Nanobody mutations against a Litoribrevibacter ATP-cone protein

A methionine on a helix of the target, an ATP-cone domain-containing protein from Litoribrevibacter, offers a flexible, nonpolar side chain to the nanobody examined here. It shares the mostly helical site with isoleucines, a histidine, a lysine and several acidic residues. All structures and binding effects described here are computed predictions, and none has been measured.

Target sequence: MNRTYKLIAEQGLPKFFLDGAQKYPFDAEKIFQDFYMLGKETREFKGRDASDLTNKALAIISSHKQQDAVGRSDVHNIITDLLYMCGYAKAAIFVKQRQQLQS

Starting nanobody sequence: QVQLVESGGGLVQAGGSLRLSCAASGFTFLLSVMHWYRQAPGKEREWVAAIFAITGSTHYADSVKGRFTISRDNAKNTVYLQMNSLKPEDTAVYYCNVLDFSNRPTVNNYWGQGTQVTVSA

The predicted pose of the binder on its target:
Amino acid sequence: MNRTYKLIAEQGLPKFFLDGAQKYPFDAEKIFQDFYMLGKETREFKGRDASDLTNKALAIISSHKQQDAVGRSDVHNIITDLLYMCGYAKAAIFVKQRQQLQS
Amino acid sequence: QVQLVESGGGLVQAGGSLRLSCAASGFTFLLSVMHWYRQAPGKEREWVAAIFAITGSTHYADSVKGRFTISRDNAKNTVYLQMNSLKPEDTAVYYCNVLDFSNRPTVNNYWGQGTQVTVSA
């Protein structure tokens, strides 16, 4: 099913995701799929938890948007911090290490 | 019941500094992200800075990076915004905001009453 999360953000989702100078449509479903796979890889959480994490991430991302956009590093840092805050330490470390290798 | 009370606003000349405080009561900084927003007359409210309560990780809007610093004191349930190198463009009502994730799946969104910051040329 393509709606496995619930949007709860008051400020609305950003329209765009920024990766350097490039502007892409924001894709909330990809964020869910990333959490879902991360939970499986680390064995720390499952689909219900991935949906909950997605809702929380979207709330924070919507709060941090500027001119209807949010940057790649901002999203990565938000996801990392959220995973730590929720007690998913392996997942948080995995995300942090992947970002550091990519930059 | 949750209350957020901002303080520390005032009138300051360009280039000056102010420190805002947001005292929280009725909840503790655990599973939360704390924010500062601001709203100038005739403009939309805009995000300024954020801090994650547990990790202490900080995030800033581009317009304030390098000039503003958000911090927290979990023992006092207080969030701070240190504003340096102030410009007339920083004139606004500054609001404290908390996203509280303690009650799954609910995200509680709390706002303070605001404190006025006026930066004169």

Numbering runs sequentially along each chain and follows no antibody scheme. In the starting model, the binder's CDR1 loop meets target I60, S63, H64 and M85, while CDR2 covers the helix carrying target D81, Y84 and M85. CDR3 reaches target E10, D52, K56, A59, I60 and M85, and the framework lies against target S63, H64 and Q66. Each mutant is made from the best design so far and compared with it.

L31→V, in CDR1, is likely a wash for predicted binding. The binder's leucine rests on target M85, and so does the shorter valine, while binder F101 picks up target L82. Either aliphatic side chain seems adequate beside the methionine. The starting design stays in place.

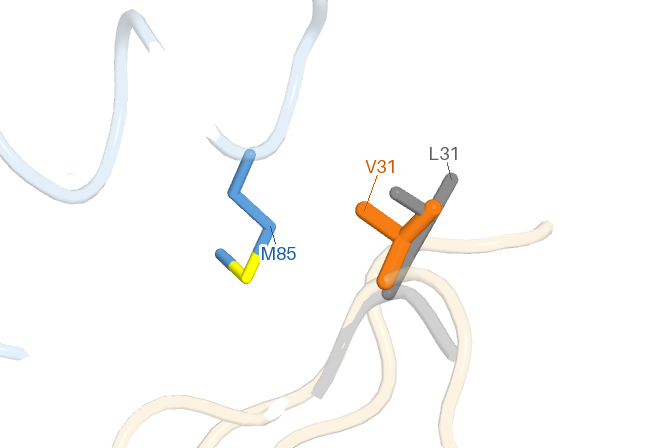
L31→V beside target M85, with the old side chain in gray, the new one in orange and the target residue in blue. In every panel, a dashed line is a polar contact in that particular model; the description keeps to bonds found in a majority of the models.

Probably, F101→Q in CDR3 leaves the modelled binder holding the target far less tightly. The phenylalanine lies against target K56, I60 and M85, whereas the glutamine mutant cannot be placed on the target with confidence. A polar amide is presumably a poor match for a surface made of nonpolar side chains and the hydrocarbon stem of a lysine. The mutation is dropped.

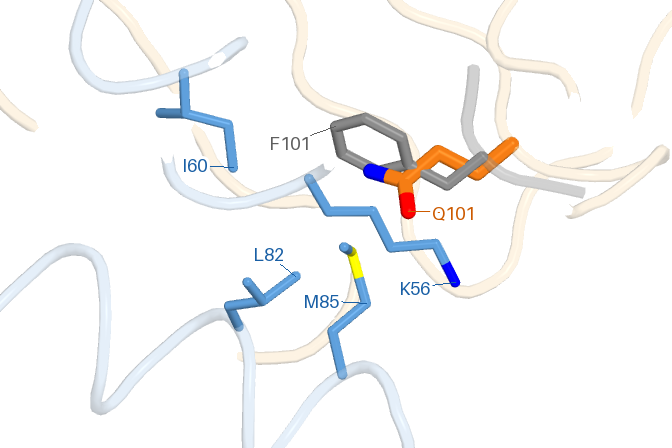
F101→Q laid onto the earlier design's pose, with target K56, I60, L82 and M85.

With F52→L in CDR2 and V107→T in CDR3, interaction with the target is predicted to be strongly disfavoured. Binder F52 sits against target I60 and D81, and binder V107 only grazes target I8 and A59. The double mutant finds no reliable binding position. Loss of the aromatic ring is a plausible cause, given its closer involvement, but this mutant cannot separate the two changes. Neither is kept.

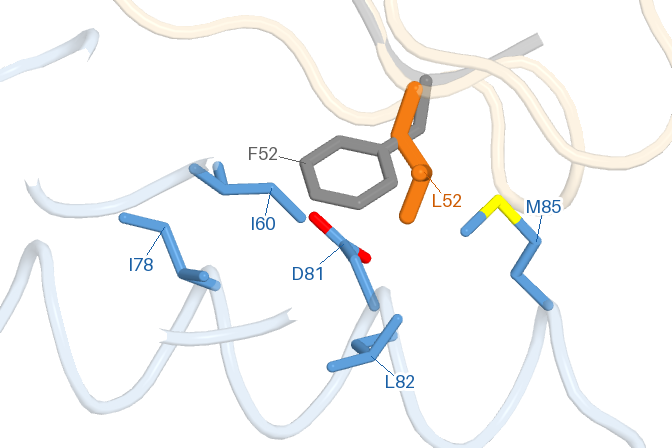
F52→L superimposed on the earlier design's pose, with target I60, I78, D81, L82 and M85.

I54→M, in CDR2, is likely an improvement in computed binding. Both side chains lean on target M85, and the differences appear elsewhere. Binder T55 gains a hydrogen bond to target D81, binder F101 reaches target L82, and binder V107 meets target K56. Meanwhile, binder W47 leaves target S63, and binder H59 loses both target N77 and its hydrogen bond to target D81. An unbranched, flexible methionine may let the loop settle more comfortably while staying nonpolar. This mutant becomes the best design so far.

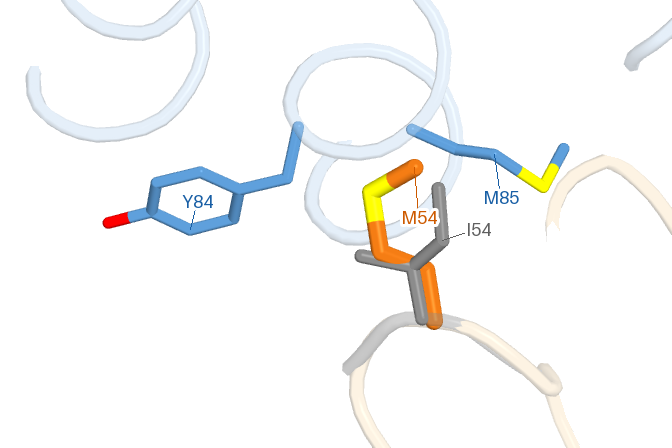
I54→M with target Y84 and M85.

Probably, F101→S leaves the binder with much weaker predicted binding. Phenylalanine now spans target K56, I60, L82 and M85, and with serine no dependable complex emerges. Serine is both small and polar, so it would be expected to leave this greasy patch uncovered. It is not carried forward.

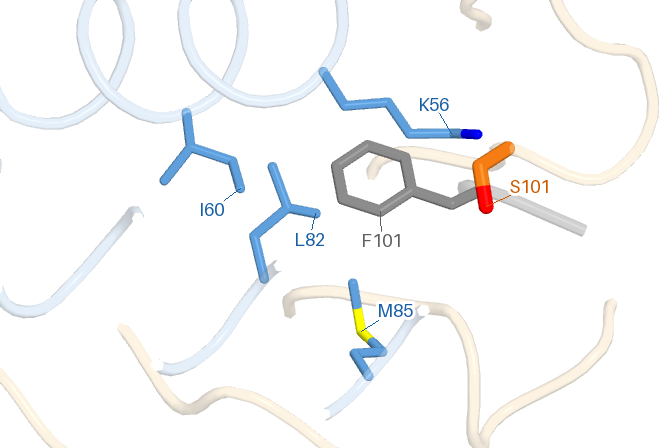
F101→S laid onto the earlier design's pose, among target K56, I60, L82 and M85.

In the F101→Y mutant, interaction with the target is expected to be heavily disfavoured. Tyrosine keeps the ring that lies on target K56, I60, L82 and M85, yet the binder's placement becomes uncertain. The only addition is a hydroxyl, which suggests that the patch lacks either room or a hydrogen-bond partner for a polar tip. The best design so far is unchanged.

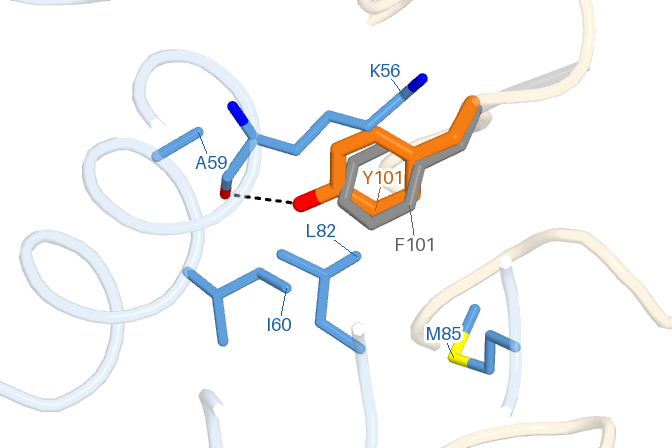
F101→Y with target K56, A59, I60, L82 and M85.

R104→K, in CDR3, is likely neutral for modelled binding. In the best design so far, the arginine forms a salt bridge with target D49 and rests on target D52, but it also sits near the positive charge of target R48. Lysine keeps only the salt bridge. Lost packing and reduced repulsion may roughly cancel, with either cation able to serve this acidic spot. Arginine stays.

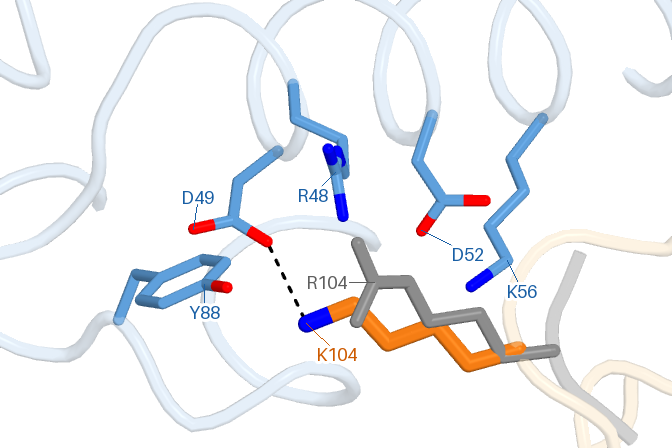
R104→K with target R48, D49, D52, K56 and Y88.

Probably, L99→V and F101→R together leave the modelled binder attached far less tightly. In CDR3, L99 covers target A59 and I60, next to the patch under binder F101. The mutant has no trustworthy docked arrangement. Shortening one nonpolar side chain could open a gap, and charging the other could make burial costly, though the share of each is unknown. Both mutations are discarded.

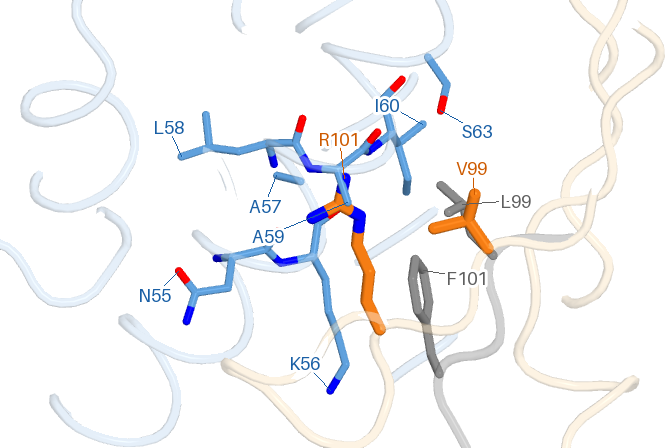
L99→V and F101→R overlaid on the earlier design's pose, with target residues including K56, A59, I60 and S63.

Under V107→W, interaction with the target is predicted to be about the same. The binder's valine touches target K56, and the much larger indole spreads over target K6, I8, K56 and A59. Binder W47 regains target S63, while binder R104 stops packing against target D52. There is evidently room for bulk here, but covering more surface brings no clear benefit. Valine is retained.

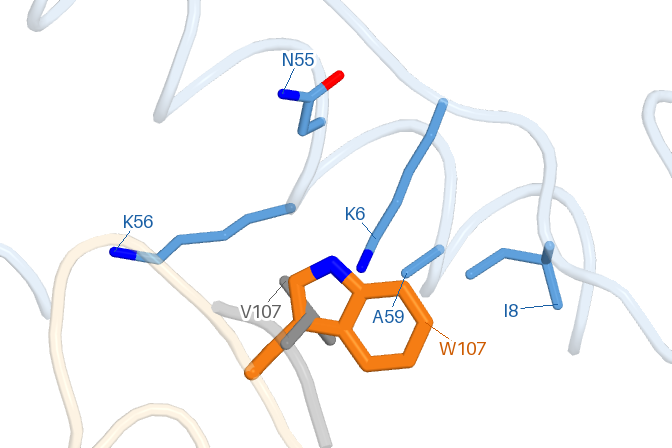
V107→W with target K6, I8, N55, K56 and A59.

F101→L is likely an improvement in predicted affinity. Leucine stays against target K56 and M85, gives up target I60 and L82, and forms a hydrogen bond from its backbone to target K56. The backbone of binder N103 also bonds to that lysine. Binder R104 now packs against target D49 and is no longer close to target R48, and binder H59 meets target D74. A smaller side chain that is still wholly nonpolar may let CDR3 close around the lysine. This is the new best design so far, carrying M54 and L101.

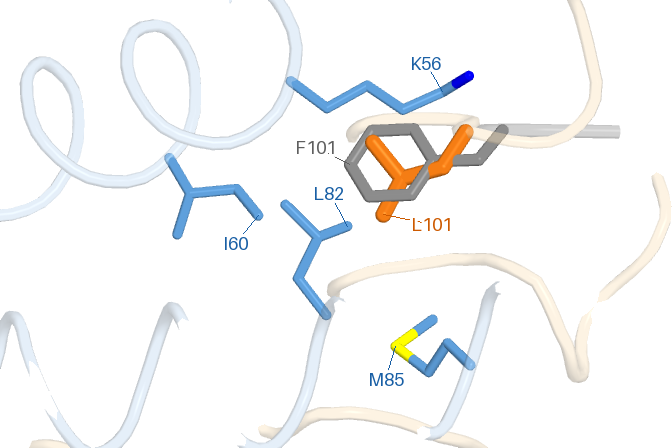
F101→L with target K56, I60, L82 and M85.

Probably, F52→W leaves the binder gripping less tightly in the model. Phenylalanine at this stage contacts target I60, I78, D81 and M85, and tryptophan keeps these and adds target L82. Binder Y37 gains a hydrogen bond to the backbone of target S63. Binder L101 gains target I60 but loses its backbone bond to target K56, and binder H59 leaves target D74. The larger ring may displace its neighbours enough to outweigh the extra packing. Phenylalanine stays.

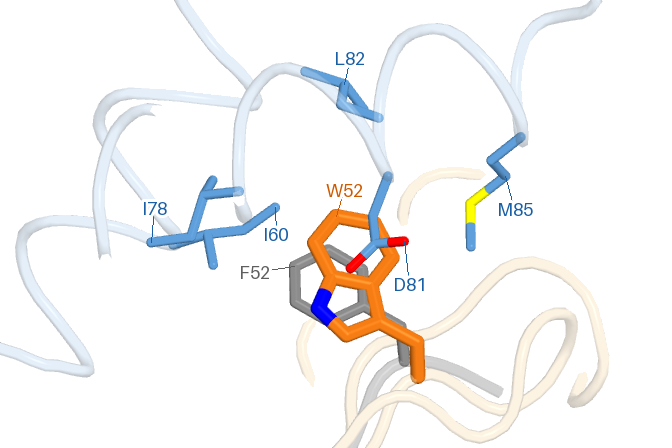
F52→W with target I60, I78, D81, L82 and M85.

With S32→H in CDR1 and N109→Q in CDR3, interaction with the target is predicted to be favoured. Binder position 32 only brushes target M85 as either residue. Binder N109, which met target E10 in the starting model, has no steady partner by now, whereas the longer glutamine hydrogen-bonds to target E10 and lies on target L7. Elsewhere, binder L31 gains target M85, binder Y37 bonds to the backbone of target S63, and binder T55 trades its bond to target D81 for packing on target Y84. Binder A50 eases off target H64, and binder F52 off target I78. Glutamine's reach is a tempting explanation, but neither mutation is tested alone. Both join the best design so far.

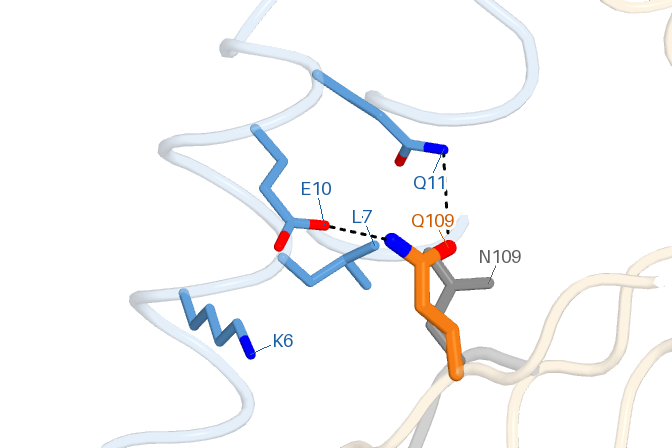
N109→Q with target K6, L7, E10 and Q11.

V33→F, in CDR1, is likely a large setback for computed binding. Both side chains touch target I60, but with the ring present, binder F52 loses that isoleucine. Packing also disappears between binder H35 and target S63, and between binder S57 and target D81. Phenylalanine seems to act as a wedge in a space suited to valine, and it is not kept.

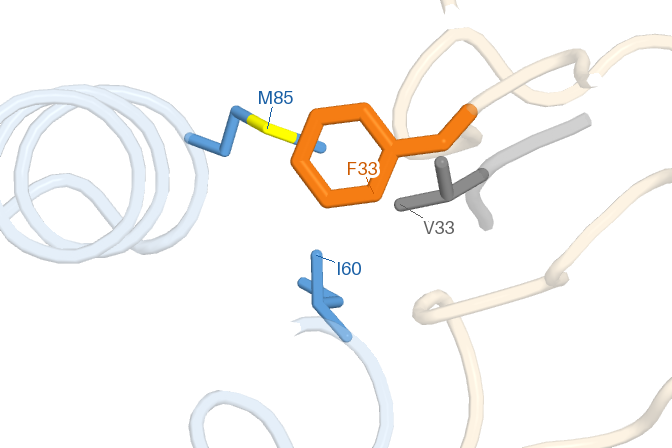
V33→F with target I60 and M85.

Probably, A50→V in CDR2 loosens the binder's predicted hold. Valine, like alanine, makes only glancing contact with target H64. Binder V33 gains target M85 and binder H35 gains packing on target H64, but binder W47 comes away from target S63 and Q66. The added methyl groups may disturb this framework tryptophan while contributing little themselves. Alanine stays.

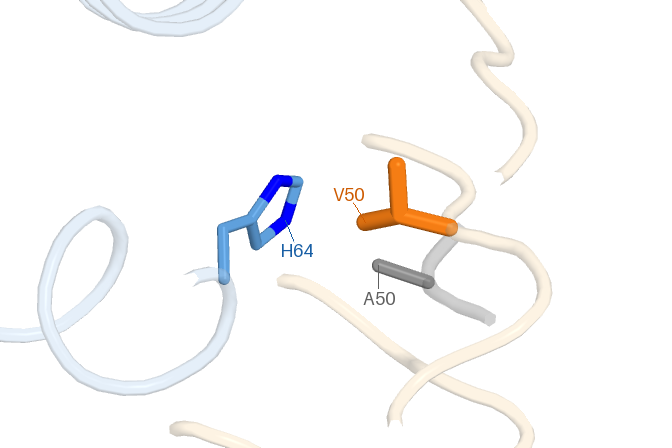
A50→V beside target H64.

In the mutant with F52→P and S57→A, both in CDR2, interaction is expected to be strongly disfavoured. Proline still meets target D81 and M85 but no longer reaches target I60. Alanine lacks the hydroxyl through which serine hydrogen-bonds to target D81, and it scarcely contacts that residue. Binder T55 also loses target Y84, and binder H59 loses target H64 and I78. The missing ring, the missing hydrogen bond and proline's backbone constraint could all contribute. Neither mutation goes forward.

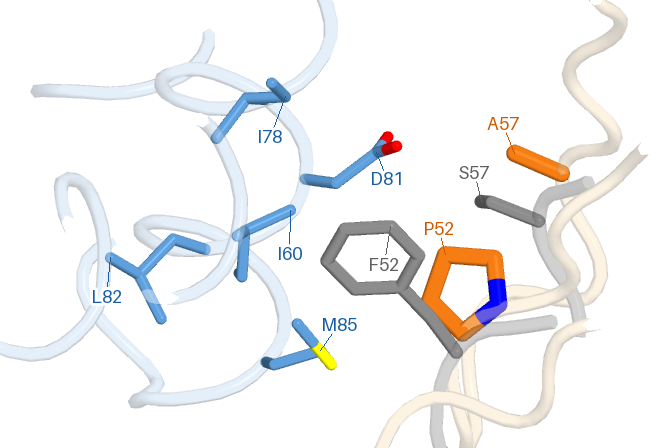
F52→P and S57→A with target I60, I78, D81, L82 and M85.

L101→Q is likely a major setback for modelled binding. Leucine currently rests on target K56 and I60, with its backbone bonded to the lysine, and glutamine again yields no convincing complex. The two side chains are similar in size and share the same backbone chemistry, which points to polarity as the problem. Leucine is retained.

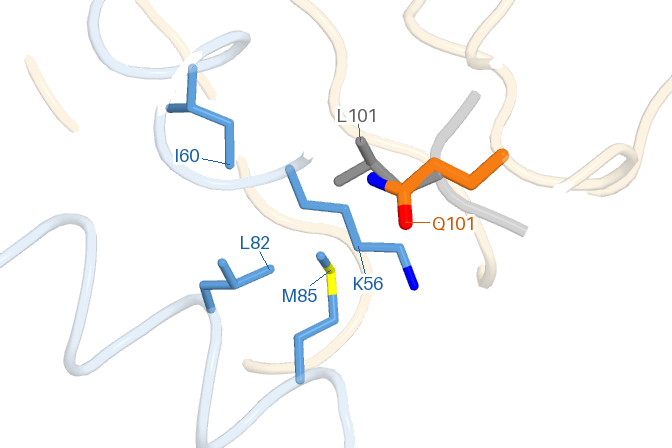
L101→Q laid onto the earlier design's pose, with target K56, I60, L82 and M85.

Probably, N108→L in CDR3 leaves predicted binding about as tight as before. Neither asparagine nor leucine makes lasting contact with the target, which may be why the switch from polar to nonpolar matters so little. Asparagine stays.

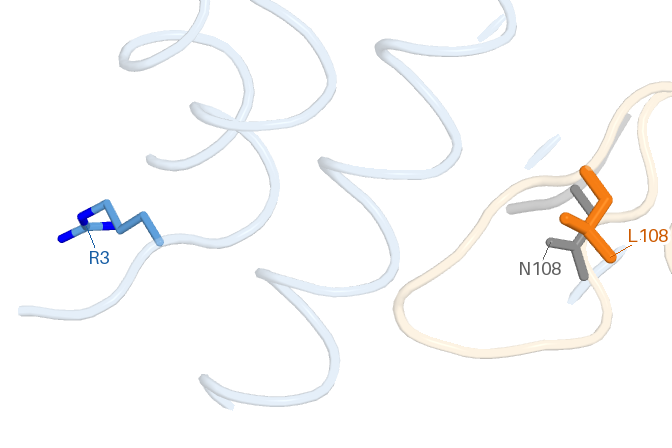
N108→L with target R3.

With V107→T and Q109→N, interaction with the target is predicted to be essentially unaffected. Threonine sits on target A59 as the similarly shaped valine does, while asparagine gives up glutamine's contacts with target L7 and E10. The contacts do not explain why that loss costs so little, and it cautions against crediting glutamine alone for the earlier gain. Tolerance of threonine here also suggests that F52→L was the more damaging part of their earlier pairing. The best design so far is unchanged.

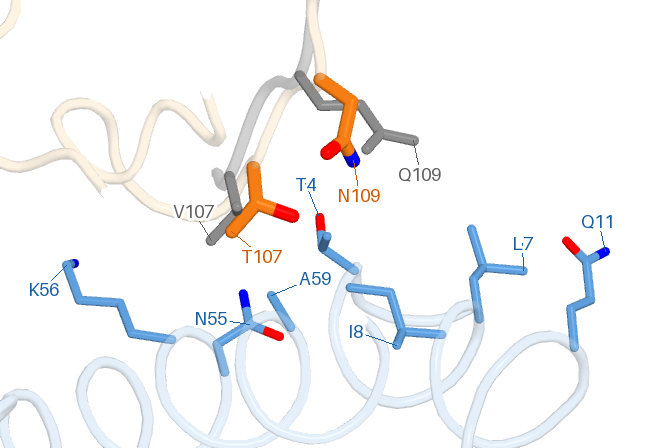
V107→T and Q109→N with target residues including L7, I8, Q11, K56 and A59.

T55→G, in CDR2, is likely a severe setback for predicted binding. Threonine rests against target Y84, and the glycine mutant cannot be docked with any certainty. Glycine removes the side chain and frees the backbone, so the cost may come from loop shape as well as lost packing. Threonine stays.

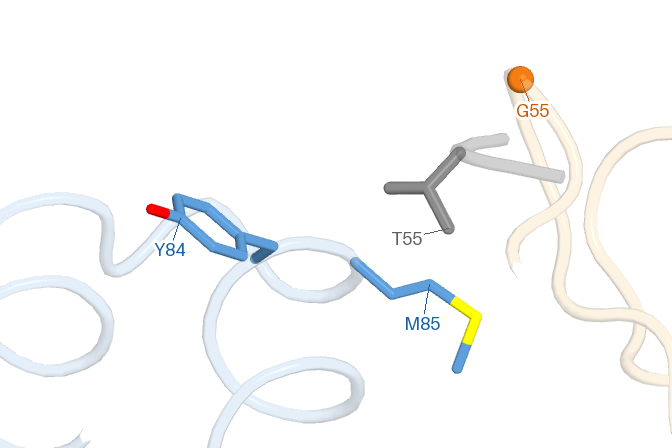
T55→G superimposed on the earlier design's pose, with target Y84 and M85.

The best design overall carries S32→H, I54→M, F101→L and N109→Q. Its predicted binding is far better than that of the starting nanobody, and its interface is modelled with confidence.

Final sequence: QVQLVESGGGLVQAGGSLRLSCAASGFTFLLHVMHWYRQAPGKEREWVAAIFAMTGSTHYADSVKGRFTISRDNAKNTVYLQMNSLKPEDTAVYYCNVLDLSNRPTVNQYWGQGTQVTVSA

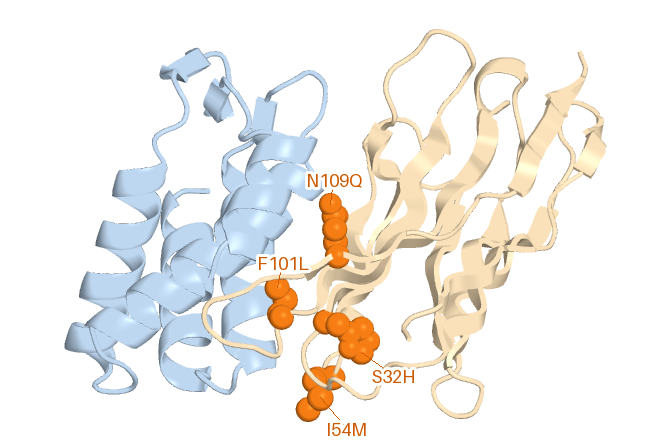
The whole final complex, with the target in pale blue, the binder in pale orange and the side chains that differ from the start as orange spheres.

The predictions favour a binder that covers the surface around target K56, A59, I60 and M85 with nonpolar side chains of well-matched size. Leucine does best among the residues tried at binder position 101, where its backbone also bonds to target K56. Phenylalanine is preferred at binder position 52, methionine at 54 and valine at 33, with binder L99 lying on target A59 and I60.

Around this core, the favoured design has binder S57 and H59 hydrogen-bonded to target D81, binder T55 on target Y84, and binder H35, Y37 and W47 along target S63, H64 and Q66, though of these only T55 is tested alone. Either arginine or lysine suits binder position 104, near target D49 and D52. Binder H32 and Q109 are favoured as a pair, while binder positions 31, 107 and 108 show some latitude.

The predictions argue against polar side chains, even tyrosine, at binder position 101, against extra bulk at 33, 50 and 52, and against glycine at 55. On this target, they favour side chains that fit alongside their neighbours over those that simply touch more surface.